# Side-chain changes in a minibinder against a MOSC domain-containing protein

The target was a MOSC domain-containing protein from unclassified Candidatus Heimdallarchaeota.

Target sequence: MQGEIVRISIKNHNKYKETGFVGLPKIEVSEAEINFSGVADDYNHYRATRKNNSPDRAVLLMTTDMLKQLQSEGWPLKLGDLGENLSVKDIPYEFFEVGKKFNVGEVKLEITEKCNPCNNLSALQYVGDEKVMEFIKILKNRRGWYAKVLKEGLVKKNDRITHFE

Starting binder: QIIERPEVTIAVNDKDDWLELDEALKAALGPDIVVKDVQKVKGDLYRAIYKLNGKFYRVPVRIIKKQ

Co-folded model of the target and the binder:
């Protein structure tokens, strides 16, 4: 099973100093250094405030097929809006599973858990306080996948992502 | 401006399930609150920020396992 990285997203440095910064929305970069500790220059509010920046949650992945499904249900999502570091095309969302390993550019990743939706999504303009609980309900089991890093390195936009175990 | 509130205790099965966490916090603090953030302090002690009637509140929350 093989796909493509169509967007790489990290924290928006221009908004880092804003009150209530939760790491959304993220900005696109052409490449990123992936360390055992996480994605360089990134911020994940859940990791930081609830999980002590656990290396088991170093990288967040989302698939374009699930994003398109959510769009067809009326949510005007853009790539990166769910906070994923890697937006993956041509691998179905349901192919991902805990323990599966992927080569991505120079990097090796192992899937560790499903990402749970939380109230941080209220930072998206089309969600807000009024819709966040509805959005959390819809996103259960559809919010992406955390991975740990087995081999550090560089990932570039359009790199292949390949399941190998 | 954040208003400090006295500690509350809530019981949940899964503290990472936001729907369950939100329900428990509303039961303890009132149905009209809007929970903005819940951060781990240490052990089973957390800190929540919520909005009610245009004001922001900070409350220590002890989160224990539901029996």
């Amino acid at each position: 099973m093989q796909g493509e990285i169509v967007r790489i997203s990290i924290k928006n440095h221009n908004k880092y100093k804003e009150t209530g910064f939760v790491g959304l929305p993220k900005i696109e970069v052409s490449e990123a250094e992936i360390n055992f500790s996480g994605v360089a220059d990134d911020y994940n509010h859940y990791r930081a405030t609830r999980k002590n920046n656990s290396p088991d949650r170093a990288v967040l992945l989302m698939t374009t097929d699930m994003l398109k499904q959510l769009q067809s249900e009326g949510w005007p999502l853009k790539l990166g809006d769910l906070g994923e570091n890697l937006s993956v095309k041509d691998i179905p969302y349901e192919f991902f599973e805990v323990g599966k390993k992927f080569n991505v550019g120079e990097v090796k990743l192992e899937i560790t858990e499903k990402c749970n939706p939380c109230n941080n999504l209220s930072a998206l303009q089309y969600v807000g306080d009024e819709k966040v609980m509805e959005f959390i309900k819809i996103l259960k089991n559809r919010r992406g996948w955390y991975a740990k890093v087995l081999k550090e390195g560089l990932v570039k936009k359009n790199d292949r992502i390949t399941h190998f175990e | 401006q954040i208003i400090e509130r006295p500690e509350v205790t809530i019981a949940v099965n899964d503290k990472d399930d936001w729907l369950e966490l939100d329900e428990a916090l509303k039961a303890a603090l009132g149905p009209d609150i809007v929970v903005k953030d819940v951060q781990k302090v240490k052990g089973d002690l957390y800190r929540a920020i919520y909005k009610l009637n245009g004001k922001f509140y900070r409350v220590p929350v002890r989160i224990i396992k539901k029996q």

All structures and outcomes here come from computed predictions of the interface, and no affinity was measured.

## Helix 1, the preceding loop and strand 2

The binder was changed by K15P/W18F/D22N/Q39R, and predicted binding was enhanced. In helix 1, W18 had lain against target C118, N119, M133 and I136; the smaller F18 kept C118 but otherwise packed on target Y46 and R50. N22 stayed against target M133 and added a hydrogen bond to N119. P15 in the loop preserved a backbone hydrogen bond to target R50, and R39 in strand 2 still rested on T49. Binder K36 traded its backbone bond to target N119 for a hydrogen bond to S122. No single change could be credited, and this variant became the parent, the design to beat.

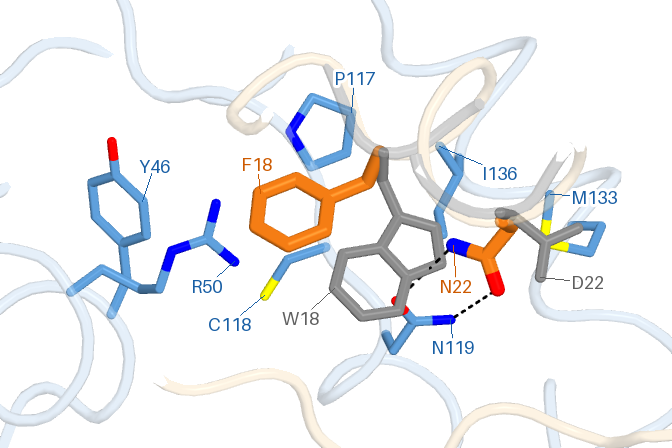
W18F and D22N among target Y46, R50, C118, N119 and M133, with old side chains gray, new ones orange and target residues blue. The close-ups each come from a single predicted structure, whose polar contacts are dashed; the text follows the consensus of the predictions, so the two can differ.

Set against the parent, D16E/N22S/V38I/R39E was predicted to be inferior. Each new residue kept its predecessor's contacts, including the salt bridges from loop position 16 to target R50 and K51, so the contacts did not explain the decline.

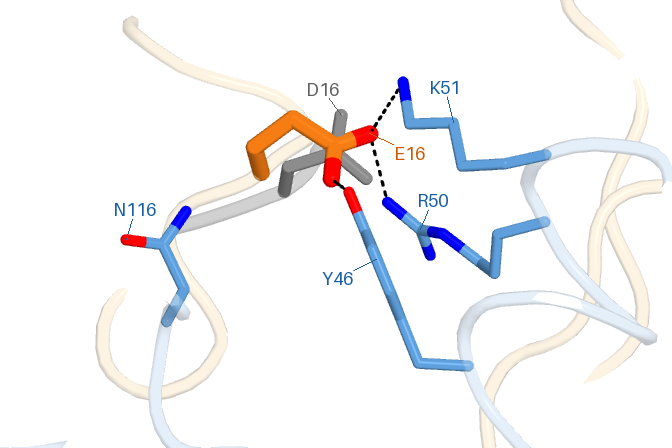
D16E beside target Y46, R50, K51 and N116.

The A27E variant, modelled with the target, seemed no different as a binder. Neither side chain at this helix 1 position made steady contact with the target, and the parent was retained.

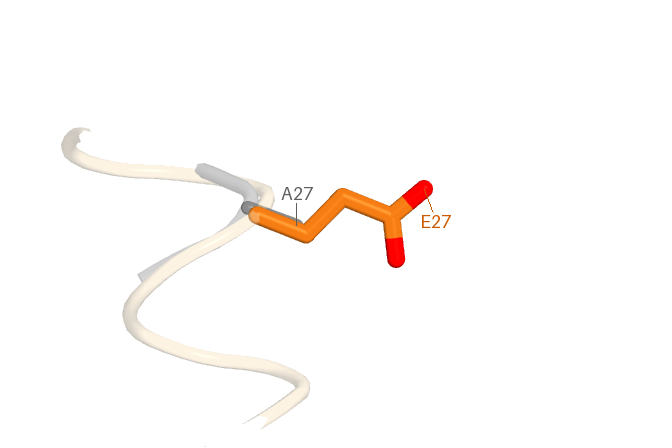
A27E, with no target residue close enough to be drawn.

V38Y gave a far weaker predicted binder than the parent. In strand 2, V38 had formed a backbone hydrogen bond to target R50. Tyrosine packed against R50 instead, while binder K40 lost its packing on R50 and binder F18 lost target Y46. The bulky ring probably disturbed the close fit there.

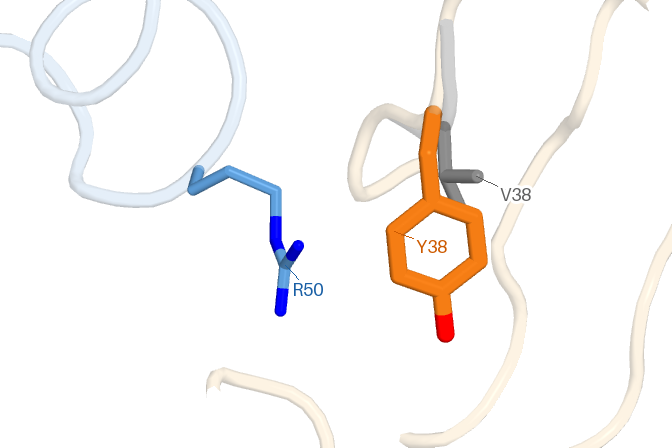
V38Y next to target R50.

In the D16S/N22T variant, the computed binding was much weaker than in the parent. Binder D16 had packed on and hydrogen-bonded to target Y46, formed salt bridges with R50 and K51, and bonded through its backbone to N116. Short, uncharged serine bonded only to N116. T22 still touched target M133 but lost the hydrogen bond to N119. Either loss could have mattered.

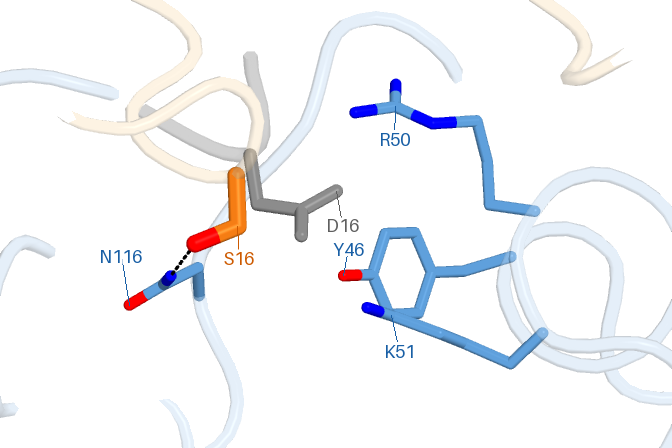
D16S with target Y46, R50, K51 and N116.

With R39M, the predicted association seemed to hold. Methionine lay on target T49 as arginine had, suggesting that this contact needed no positive charge. The parent kept R39.

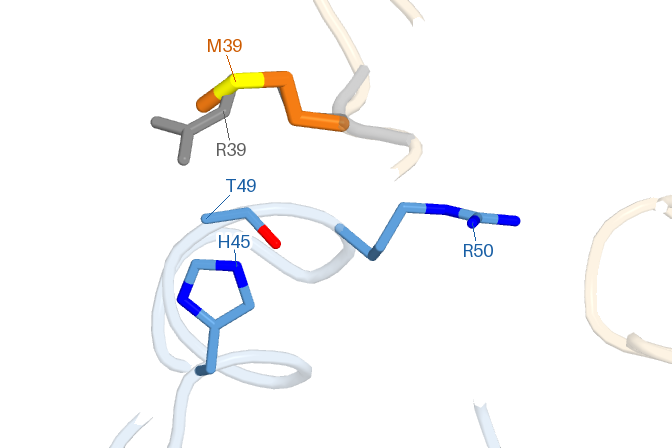
R39M near target H45, T49 and R50.

After D16W/L19V/N22F/K36L, predicted binding was severely impaired. The variant could not be placed reliably on the target, so its contacts were unknown. It had given up the charged groups of D16 and K36, the latter paired with target D129, along with the N22 amide and some of the bulk that L19 set against target I136 and K137.

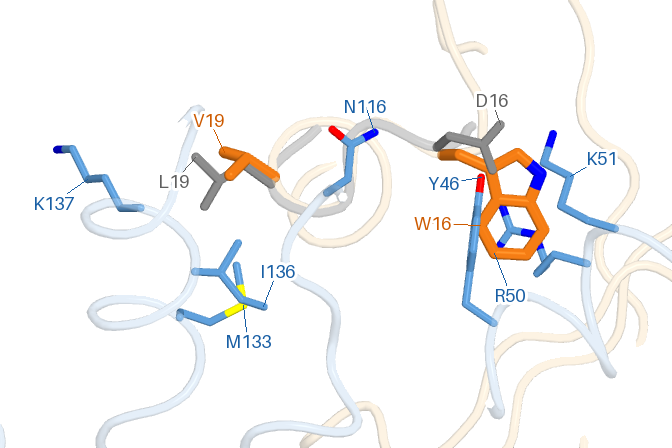
D16W and L19V laid onto the parent's pose, near target Y46, R50, K51, M133, I136 and K137.

Compared with the parent, D16S/E23D was predicted to be far inferior. Serine again lost target Y46, R50 and K51. Binder F18 also shifted away from target Y46 and R50, and N22 lost its bond to N119. Since E23 in helix 1 had only grazed target M133, which D23 no longer steadily reached, the missing D16 carboxylate was the likelier cause.

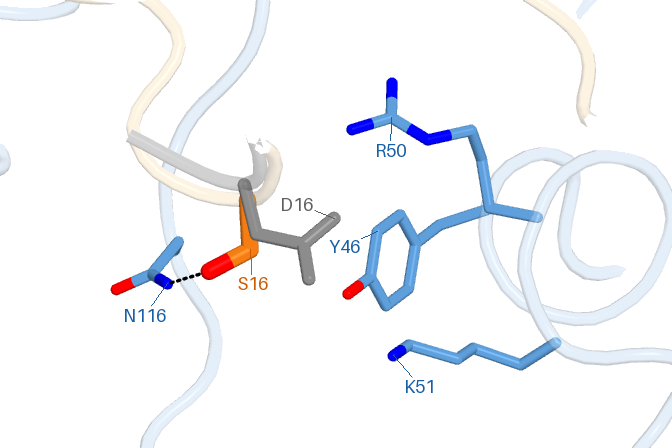
D16S among target Y46, R50, K51 and N116.

Modelled in complex, the V34I variant appeared to bind about as well as the parent. Both side chains packed on target D129 from strand 2, and the extra methyl group brought no evident benefit. It was not kept.

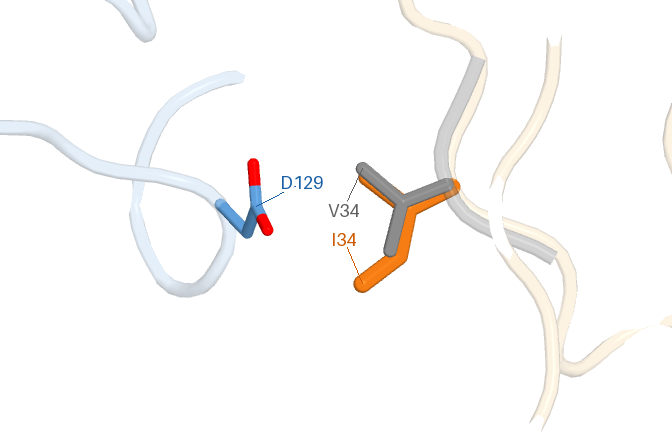
V34I against target D129.

## The contacts around target M133, N119 and T49

L19F/K40L produced a stronger predicted binder than the parent. In helix 1, L19 had packed on target I136 and K137, whereas F19 packed on M133 and K137. An aromatic ring can sit well against methionine and the hydrocarbon stem of lysine. In strand 2, L40 kept the backbone-to-backbone hydrogen bond with target T49 and the packing on R50. This variant became the parent.

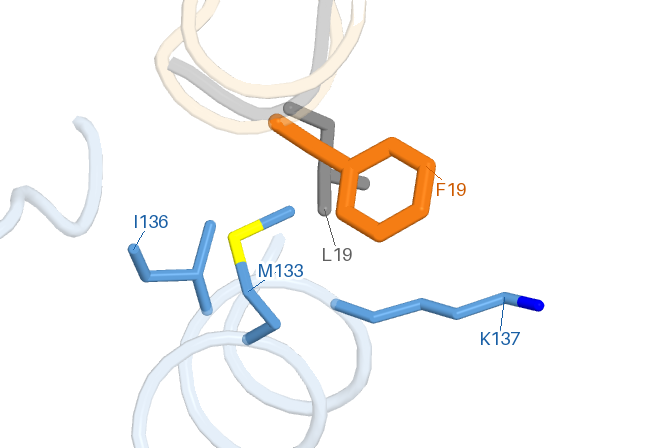
L19F beside target M133, I136 and K137.

With N22L, the modelled hold on the target was far weaker than the parent's. Leucine is similar in size to asparagine and still packed on target M133, but its side chain could not hydrogen-bond to N119. Binder K36 also lost target S122, and binder K51 lost its salt bridge to target D129. The polar group at position 22 probably helped align this region.

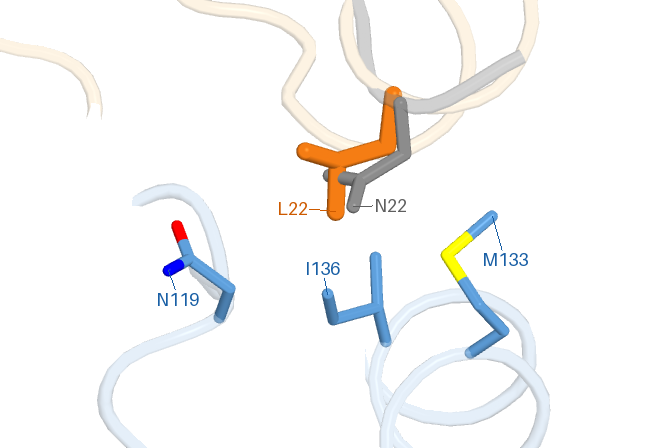
N22L near target N119, M133 and I136.

With F19Q/N22I/E23F/D37E, the predicted association deteriorated sharply. No trustworthy binding pose emerged. The variant lacked the F19 ring and the N22 amide, and lengthened D37, which had hydrogen-bonded from strand 2 to target H45. These effects could not be separated.

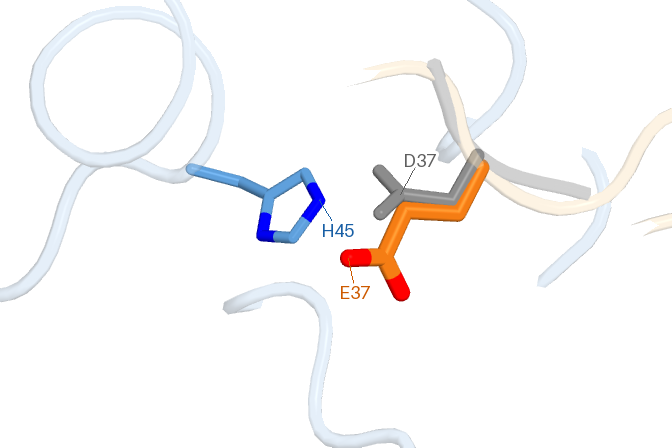
D37E laid onto the parent's pose beside target H45.

The binder was changed back by L40K, with no net effect on predicted binding. Lysine made the same contacts as leucine with target T49 and R50, which pointed to L19F as the source of the earlier gain. The parent kept L40.

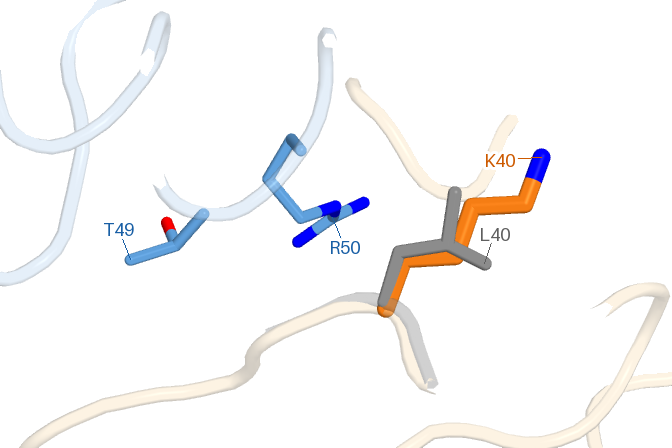
L40K next to target T49 and R50.

## Strand 3 and the loop before helix 1

Against the parent, K51E was computed to be inferior. Binder K51, in strand 3, had formed a salt bridge with target D129. Glutamate put a negative charge close to that aspartate, which probably repelled it, and binder K36 lost its hydrogen bond to target S122.

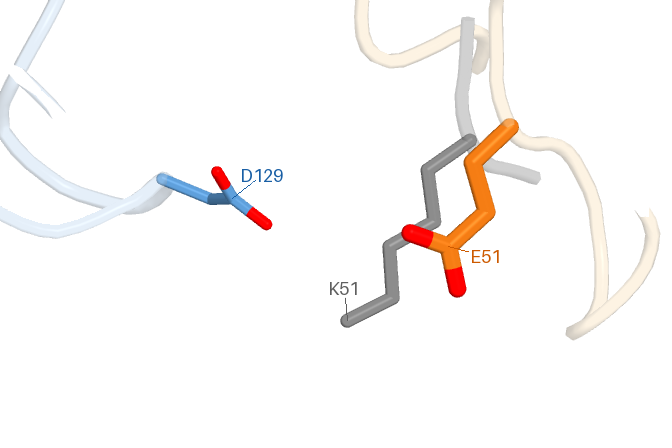
Binder K51E near target D129.

The N13I variant seemed a stronger binder in the modelled complex. Neither residue at this loop position touched the target steadily, and binder V35 lost its contacts with target N119, so the contacts offered no explanation. An effect on the loop's shape was possible but unproven. This variant became the parent.

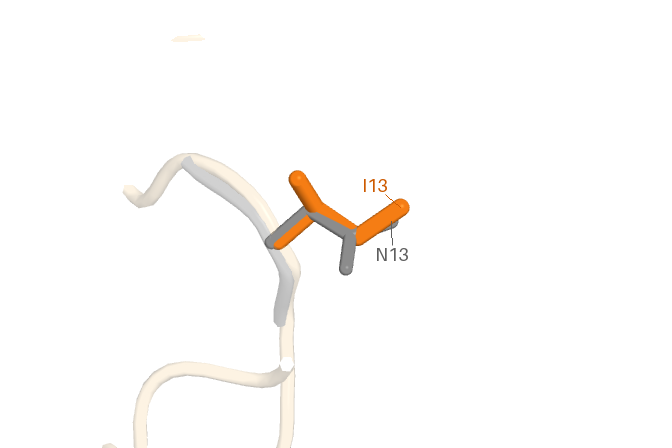
N13I, with no target residue near enough to be shown.

D17Y gave a much weaker predicted binder than the parent. Binder D17, in the loop, had formed a salt bridge with target K140, whereas tyrosine only packed against it. Packing apparently could not replace the charge pair.

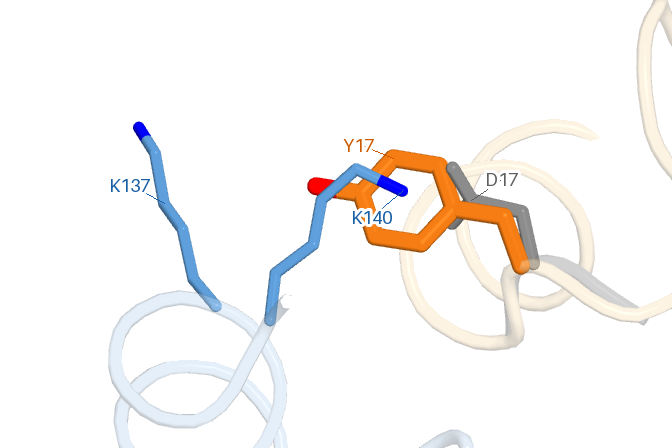
D17Y beside target K137 and K140.

In the P15Q/D16E/D17L/F18L variant, predicted binding was far weaker than in the parent. Its position on the target was too uncertain to read contacts. Losing the D17 charge was a plausible contributor, given D17Y, but the loop had also lost its rigid proline and helix 1 its F18 ring.

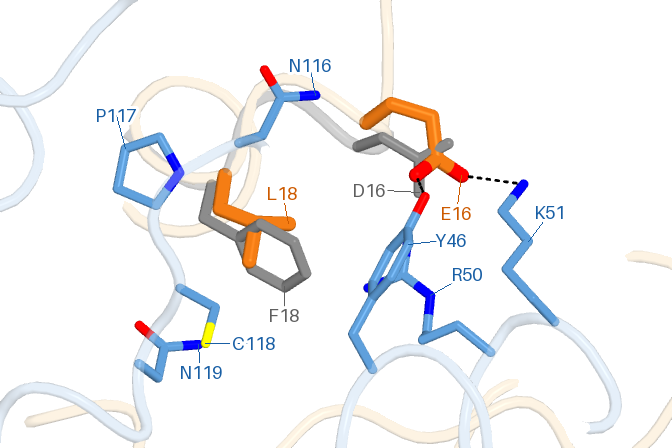
D16E and F18L with target Y46, R50, K51, N116, C118 and N119.

## What the target asks of a binder

The best design carried N13I/K15P/W18F/L19F/D22N/Q39R/K40L. It was predicted to bind far better than the starting binder, with a confidently modelled interface.

Final binder: QIIERPEVTIAVIDPDDFFELNEALKAALGPDIVVKDVRLVKGDLYRAIYKLNGKFYRVPVRIIKKQ

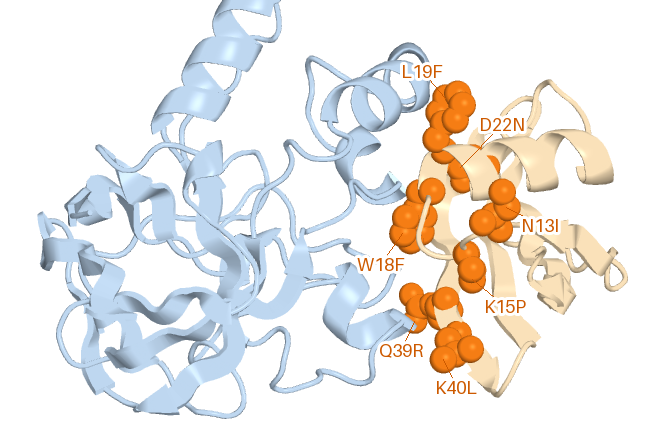
The final complex, with the target pale blue, the binder pale orange and side chains that differ from the start as orange spheres.

The predictions favored complementary charges: binder D16 facing target R50 and K51, binder D17 facing K140, and binder K36 and K51 facing D129. They favored phenylalanine at position 19 against target M133 and K137, and asparagine at 22 to hydrogen-bond to N119. F18 and P15 belonged to the best design but were never tested alone, while I13 helped for reasons the contacts did not reveal.

Along strand 2, the predictions favored keeping the backbone bonds from V38 and position 40 to target R50 and T49. Positions 27, 34, 39 and 40 tolerated the alternatives tried. The changes to avoid, by these predictions, were removing the charge at 16 or 17, placing a nonpolar side chain at 22 or a bulky ring at 38, and bringing an acid close to target D129.